Client: My target is a PqqD family protein from Rhodospirillales: MAAMDLDTVVAQCAGLVMADIGGNQKALMDVETGTYFVLNPLGADIWARLETPRRVADLCEELCTAYAVEREICRADTLAFLGRLQRDNLVRADHAQASQAA

The starting binder is a nanobody, numbered sequentially along its chain: QVQLQESGGGLVQAGGSLRLSCAASGRTFSTVGMAWFRQTPGKEREFVAAISWKKGLTLYADSVKGRLTISRGNAKNTVSLQMNVLKPDDTAVYYCAAIPSPGVFGDFYWGQGTQVTVSS

The two are predicted to dock like this:
């Protein structure tokens, strides 16, 4: 699986259904496989921001501002989280100038 | 290419029950499951429940857990929503949706909706 970087464009994968399940958590279900995933409040916020394709760098700037987190920490944590979502087929990666950025 | 027909809506007193049904027809082999959503005036459409065809697994919104139950109907490509202990806050138009396979382009397939009104 190709590593993400700040220039990667990320979007939600199709075929998922999402519900609020209490504790400010969301559950995502891949309806085809029946697998589901739970996102904590930060993860749910990040997921919601990906309803449209977003450059990772732009997403990170929004998160740094929203959560008042040091920039380098925010970038590292966001990239790590997005990598986990990609491995679980919850997000997909495109690059705006290259069709094969992933 | 998937058509949906909801039924079973109506007026019921608080504490009562209703059973909604939805039948899908057309190219149903391209769907992986079905869901119910609801919408009240002035608010966005809200997820209620979903069921996967292949695994039979269900997902419920926290607001309806324990009171509403999605299940497969007796007929093929049919789902039901059993609604118990209804509250005035459950008043909404309930929409059935069919969920396409990830490899098929397009949004969910939507029914026309059925009104559920819960009087206090």
């Amino acid at each position: 699986m190709a590593a993400m970087d700040l220039d990667t464009v990320v979007a939600q994968c199709a075929g998922l259904v999402m519900a609020d399940i209490g504790g400010n958590q969301k559950a995502l279900m891949d309806v085809e496989t029946g697998t589901y995933f739970v996102l904590n409040p930060l993860g749910a916020d990040i997921w919601a921001r990906l309803e449209t394709p977003r450059r990772v760098a732009d997403l990170c700037e929004e998160l740094c501002t929203a959560y008042a987190v040091e920039r380098e920490i925010c970038r590292a944590d966001t990239l790590a989280f997005l990598g986990r979502l990609q491995r679980d087929n919850l997000v997909r990666a495109d690059h705006a100038q290259a069709s094969q950025a992933a | 290419q998937v058509q949906l027909q909801e039924s079973g809506g109506g007026l019921v007193q608080a504490g009562g029950s209703l059973r909604l049904s939805c039948a899908a027809s057309g190219r149903t082999f391209s769907t992986v499951g079905m869901a119910w959503f609801r919408q009240t005036p002035g608010k966005e459409r809200e997820f209620v429940a979903a069921i996967s065809w292949k695994k039979g697994l269900t997902l419920y919104a926290d607001s309806v857990k324990g009171r509403l139950t999605i299940s497969r109907g007796n007929a093929k490509n049919t789902v039901s929503l059993q609604m118990n202990v209804l509250k005035p806050d459950d008043t909404a138009v309930y929409y059935c949706a069919a969920i396409p396979s990830p490899g098929v382009f397009g949004d969910f397939y939507w029914g026309q909706g059925t009104q559920v009104t819960v009087s206090s």

What is the site like?

Consultant: It is mostly strands and loops, covering the target's Gln12 to Gly22, Ala27, Met29, Val31 to Gly34 and Tyr36, along with Trp47 in a helix. The starting nanobody has no reliable pose on it. All the structures and binding effects here are computed predictions and may be mistaken.

Client: Take the starting design as the reference. What does Ala50→Asn do in CDR2?

Consultant: The mutant is predicted to bind more weakly. It adds a larger, polar side chain, but neither version docks convincingly, so contacts cannot explain the difference.

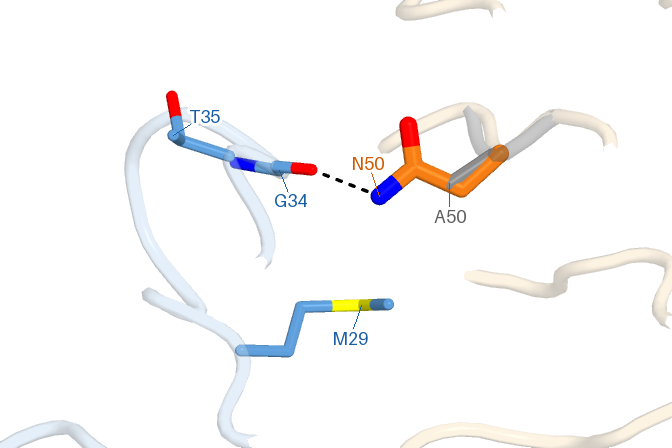
Ala50→Asn near target Met29, Gly34 and Thr35, with the old side chain gray, the new one orange and target residues blue. Only one of the repeated predictions is pictured each time, with dashes for its possible hydrogen bonds; the discussion ignores those that don't recur across predictions.

Client: And Gly33→Tyr, in CDR1?

Consultant: Weaker binding is predicted. An aromatic ring needs space and glycine's backbone freedom is lost, though without a dependable pose I cannot say whether either matters.

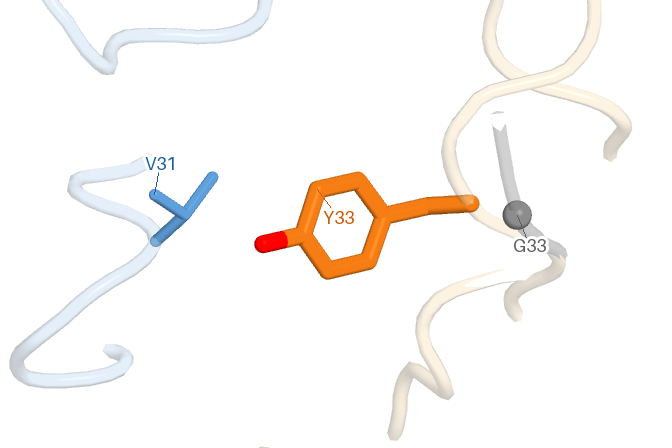
Gly33→Tyr beside the target's Val31.

Client: What about Ala50→Trp?

Consultant: It is predicted to bind more weakly than the reference. The large ring offers more hydrophobic surface, yet the binder's placement remains uncertain.

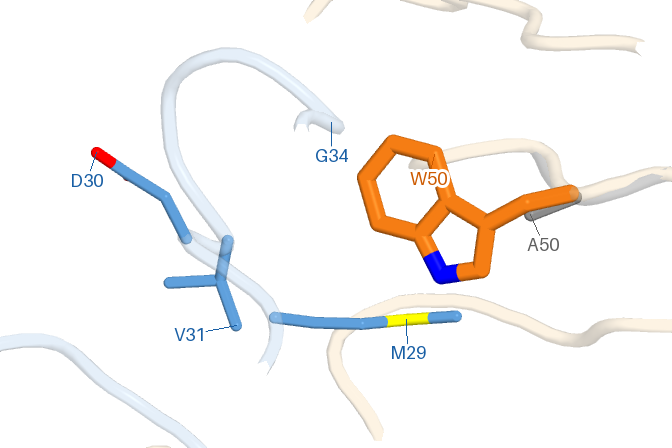
Ala50→Trp with target Met29, Asp30, Val31 and Gly34.

Client: How does Val32→Tyr fare in CDR1?

Consultant: This mutant is expected to bind more weakly. Trading a compact branched side chain for a ring leaves the pose unresolved, with no trustworthy contacts to interpret.

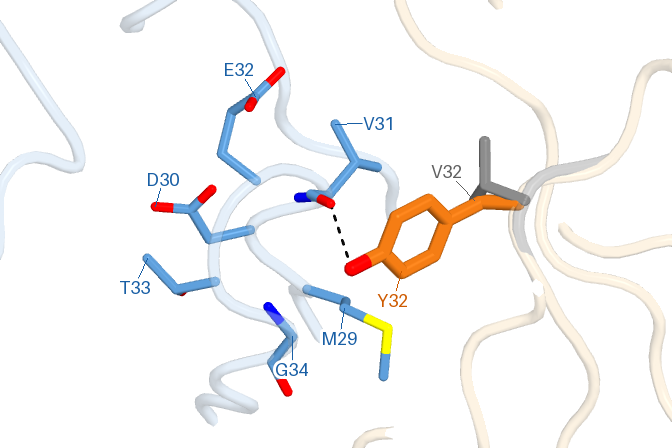
Val32→Tyr alongside the target's Met29 to Gly34.

Client: Next door, Thr31→Ile?

Consultant: It is predicted to bind more tightly and becomes the reference. The binder now has a credible pose, although its Ile31 makes no consistent contact with the target. Replacing a hydroxyl with hydrocarbon may alter how CDR1 sits, but the contacts do not show why it helps.

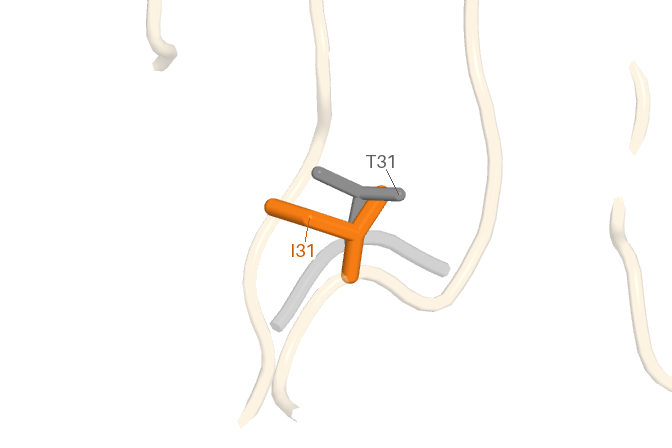
Thr31→Ile, with no target residue near enough to draw.

Client: With Ile31 in place, what does Ala50→Leu do?

Consultant: The mutant is predicted to bind much more weakly. In the reference, the binder's Ala50 rests against target Val17, whereas leucine leaves no reliable pose. Both are hydrophobic, so I infer that space is the limit.

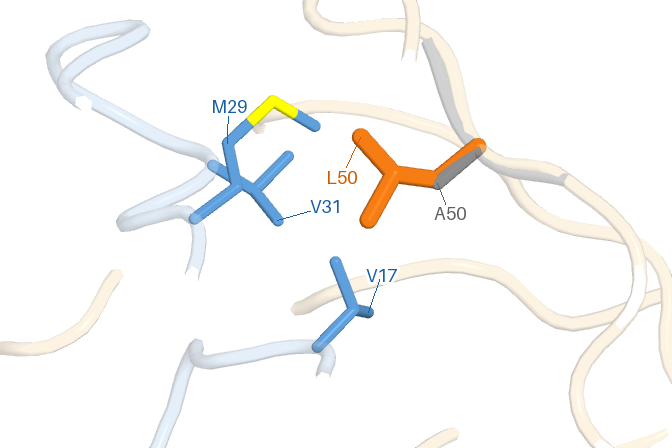
Ala50→Leu near the target's Val17, Met29 and Val31.

Client: Moving to CDR3, what about Phe108→Met?

Consultant: Far weaker binding is predicted. The binder's Phe108 also lies against target Val17, and with methionine the docking becomes uncertain. A flexible chain may be a poor substitute for a rigid ring, either at that contact or in supporting the loop.

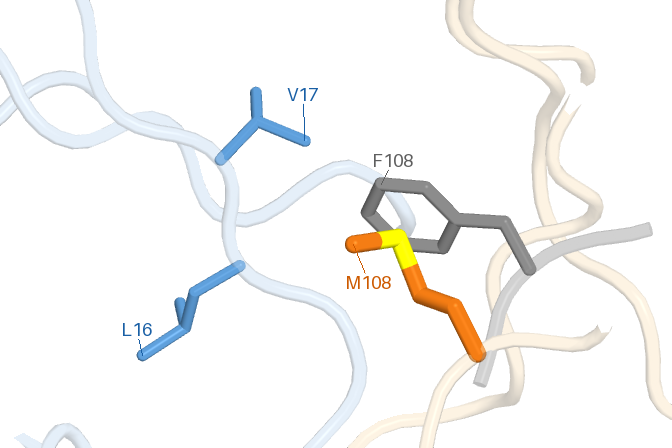
Phe108→Met with target Leu16 and Val17.

Client: And Ser101→Leu, in the same loop?

Consultant: That mutant is expected to bind much more weakly. The binder's Ser101 touches target Glu32 and hydrogen-bonds to it. Leucine's side chain cannot make that bond and would put hydrocarbon beside a charge, which may be why no clear pose remains.

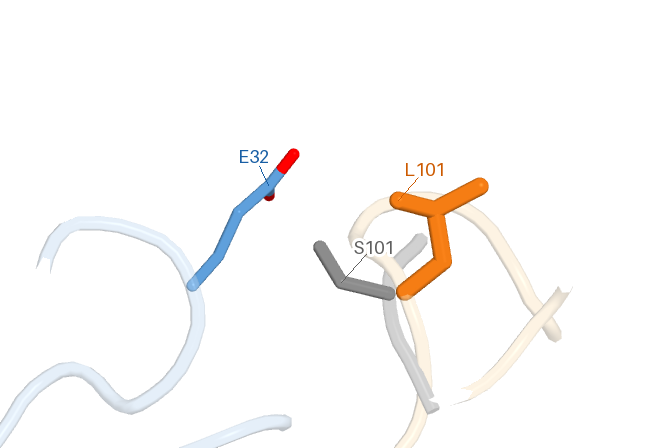
Ser101→Leu next to the target's Glu32.

Client: What happens with Gly33→Ala?

Consultant: It is predicted to bind far more weakly. The binder's Gly33 only grazes target Val31, yet one added methyl leaves the pose in doubt. Either the gap is very narrow or the loop needs a backbone shape that glycine allows.

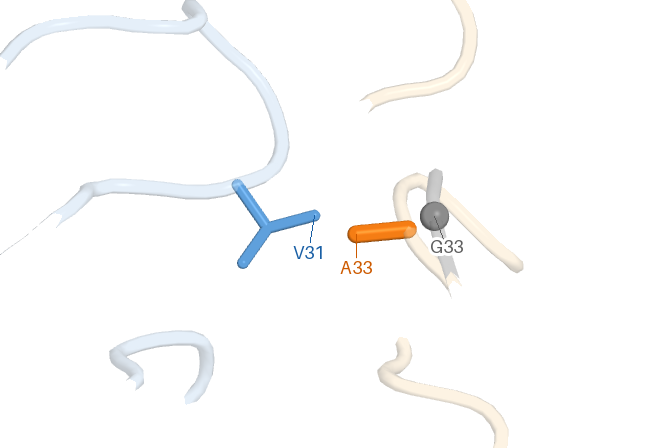
Gly33→Ala beside target Val31.

Client: How about Leu59→Gln in CDR2?

Consultant: The prediction is much weaker binding. The binder's Leu59 nestles among target Val17, Ala19, Met29 and Tyr36, a largely hydrophobic patch. The mutant has no convincing pose, plausibly because burying a polar amide there costs its hydrogen bonds to water.

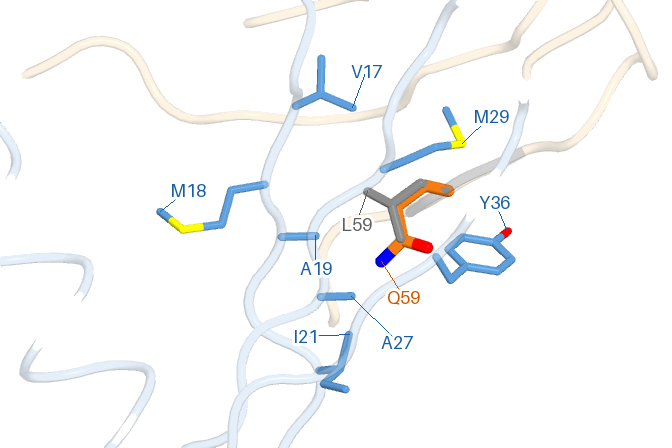
Leu59→Gln among target residues including Val17, Ala19, Met29 and Tyr36.

Client: And nearby, Leu57→Ser?

Consultant: This one is predicted to bind more tightly, so the reference now carries Ile31 and Ser57. The binder's Leu57 lies against target Met29, Gly34 and Tyr36. Serine gives up Met29, keeps the others and hydrogen-bonds to the Gly34 backbone. A small polar group seems to suit this spot, where the target's main chain is accessible.

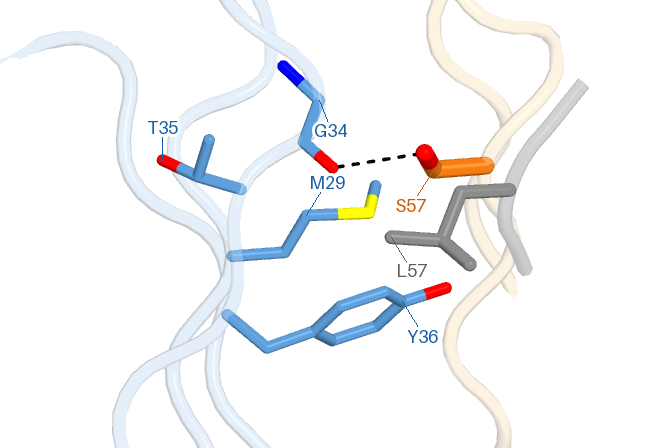
Leu57→Ser with target Met29, Gly34, Thr35 and Tyr36.

Client: On that background, what does Ala50→Tyr do?

Consultant: The mutant is expected to bind far more weakly. Alanine's contact with target Val17 gives way to an unsettled pose. Asparagine, tryptophan, leucine and tyrosine differ in chemistry but are all larger than alanine, which points to crowding.

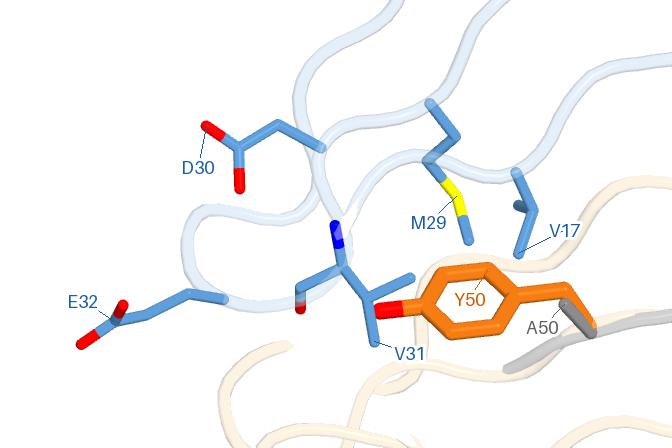
Ala50→Tyr near the target's Val17 and Met29 to Glu32.

Client: What of Thr58→Tyr, also in CDR2?

Consultant: It is predicted to bind more weakly. The backbone of the binder's Thr58 hydrogen-bonds to target Tyr36, while the new tyrosine has no lasting target contact. Threonine favors extended strands, so the swap may shift the main chain out of position.

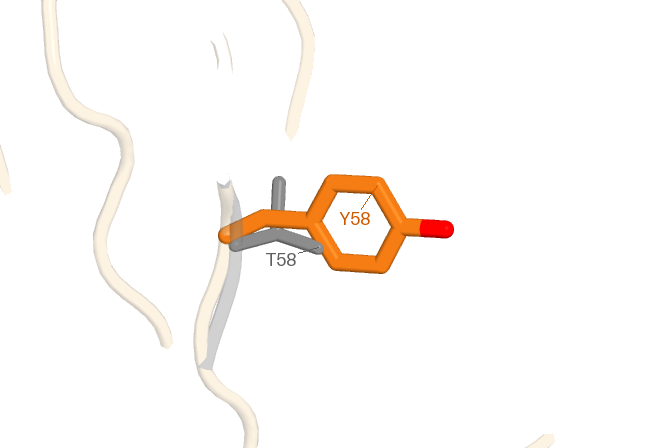
Thr58→Tyr, with no target residue within drawing range.

Client: What about Leu59→Phe?

Consultant: Much weaker binding is predicted. In this reference, the binder's Leu59 touches target Val17, Met18, Ala19, Met29 and Tyr36, but phenylalanine yields no dependable pose. Taken with the glutamine mutant, this suggests the patch needs leucine's shape as well as its hydrophobicity.

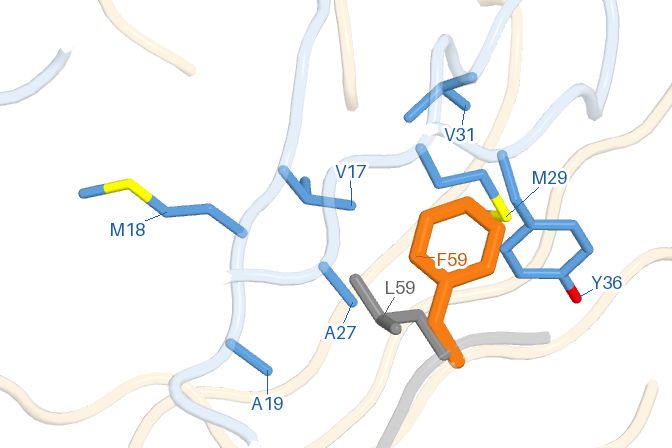
Leu59→Phe among target residues including Val17, Met18, Ala19, Met29 and Tyr36.

Client: And Ser52→Ile, earlier in CDR2?

Consultant: The mutant is predicted to bind much more weakly. The binder's Ser52 sits against target Val31 and hydrogen-bonds to its backbone. Isoleucine removes the hydroxyl and adds bulk, and either change could account for the pose becoming unreliable.

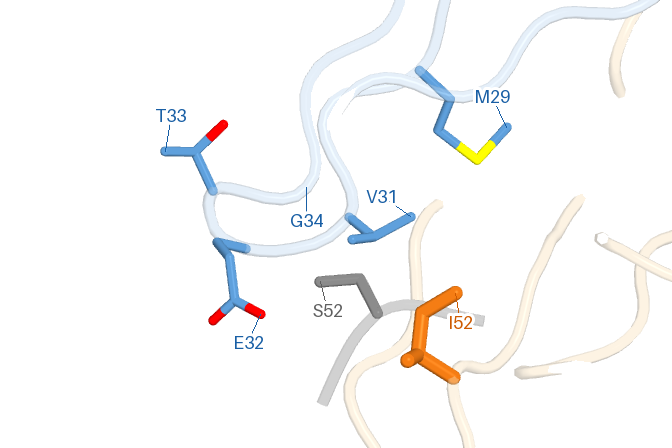
Ser52→Ile near target Met29 and Val31 to Gly34.

Client: What does Pro102→Ser do in CDR3?

Consultant: It is predicted to bind much more tightly and joins Ile31 and Ser57 in the reference. The binder's Pro102 has no consistent target contact, and serine merely brushes target Ala14. The larger changes are elsewhere: binder Ile99 now meets target Val17, Phe105 meets Gln12, and Lys55 meets Thr33. Meanwhile, binder Ser101 loses its hydrogen bond to Glu32, and Phe108 leaves Val17. I infer that removing proline's backbone constraint lets CDR3 settle into a better fit.

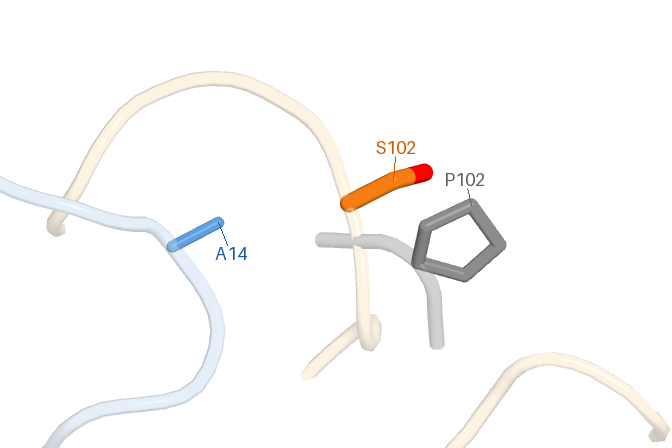
Pro102→Ser beside the target's Ala14.

Client: With Ser102 present, what about the reversal Ser57→Leu?

Consultant: That is expected to bind far more weakly. The binder's Ser57 touches target Gly34 and Tyr36, and leucine adds Met29, so more contact is not necessarily better. Serine's hydrogen bond to Gly34 is absent from this reference, which suggests that its small size or polarity matters beyond that bond.

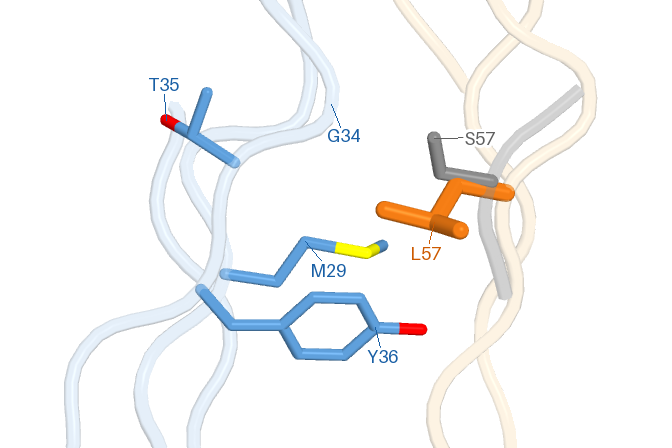
Ser57→Leu with target Met29, Gly34, Thr35 and Tyr36.

Client: How does Gly33→Trp fare?

Consultant: The prediction is much weaker binding. The binder's glycine lightly touches target Val31, and tryptophan leaves no credible pose. A position that rejects a methyl is unlikely to have room for a double ring.

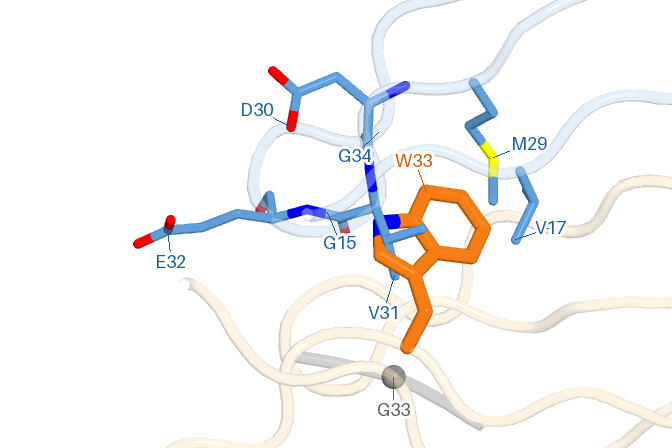
Gly33→Trp among target residues including Gly15, Val17, Met29 and Val31.

Client: And Gly33→Leu?

Consultant: It is predicted to bind far more weakly. The light touch on target Val31 again gives way to uncertain docking. Every replacement tried here fares worse, consistent with a need for glycine's size or flexibility.

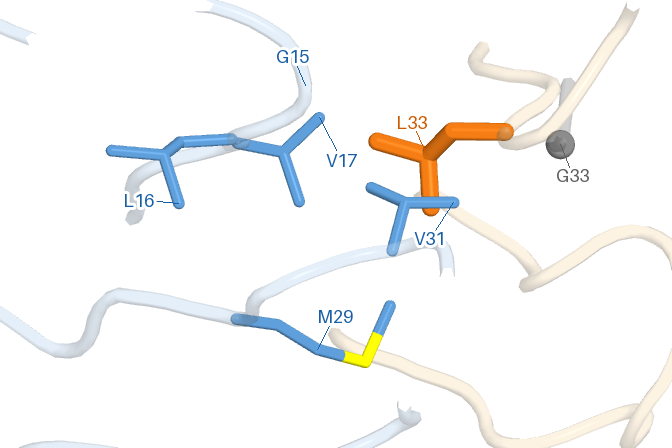
Gly33→Leu near target Gly15, Leu16, Val17, Met29 and Val31.

Client: Which design comes out best overall?

Consultant: Thr31→Ile + Leu57→Ser + Pro102→Ser has a confidently modelled interface and is predicted to bind much more tightly than the starting nanobody. Its sequence is: QVQLQESGGGLVQAGGSLRLSCAASGRTFSIVGMAWFRQTPGKEREFVAAISWKKGSTLYADSVKGRLTISRGNAKNTVSLQMNVLKPDDTAVYYCAAIPSSGVFGDFYWGQGTQVTVSS

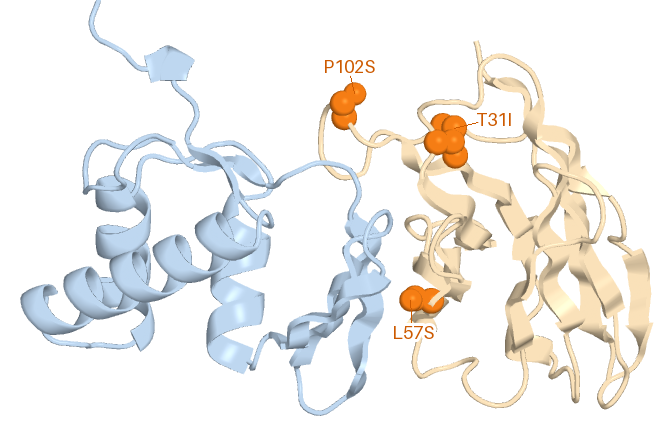
The final complex, with the target pale blue, the binder pale orange and the side chains of Ile31, Ser57 and Ser102 as orange spheres.

Client: So what does this target want from a binder?

Consultant: The predictions favor well-fitted hydrophobic side chains over the target's strands around Val17, Ala19 and Met29. Binder Leu59 covers that patch, supported by Ala50, Ile99 and framework Phe47. Further out, binder Phe105 lies against target Gln12, Leu16 and Trp47, while Asp62 touches Ile21 and hydrogen-bonds to the Gly22 backbone. Positions 47, 62, 99 and 105 are not varied, so their best side chains remain unknown.

Along the target's Val31 to Tyr36, small residues and backbone hydrogen bonds are favored. Binder Ser52 bonds to the Val31 backbone, the Thr58 backbone bonds to Tyr36, and Ser57 fits against Gly34 and Tyr36. Binder Val32 and Lys55 also line this stretch. Ile31 and Ser102 appear to help indirectly, perhaps through loop shape.

The predictions argue against any side chain at binder position 33, enlarging Ala50, a ring at 32 or 58, and hydrophobic bulk at 52 or 57. They also disfavor leucine at 101 and methionine at 108, though both are assessed only with Pro102 present. At 59, they favor keeping leucine over a polar amide or an aromatic ring.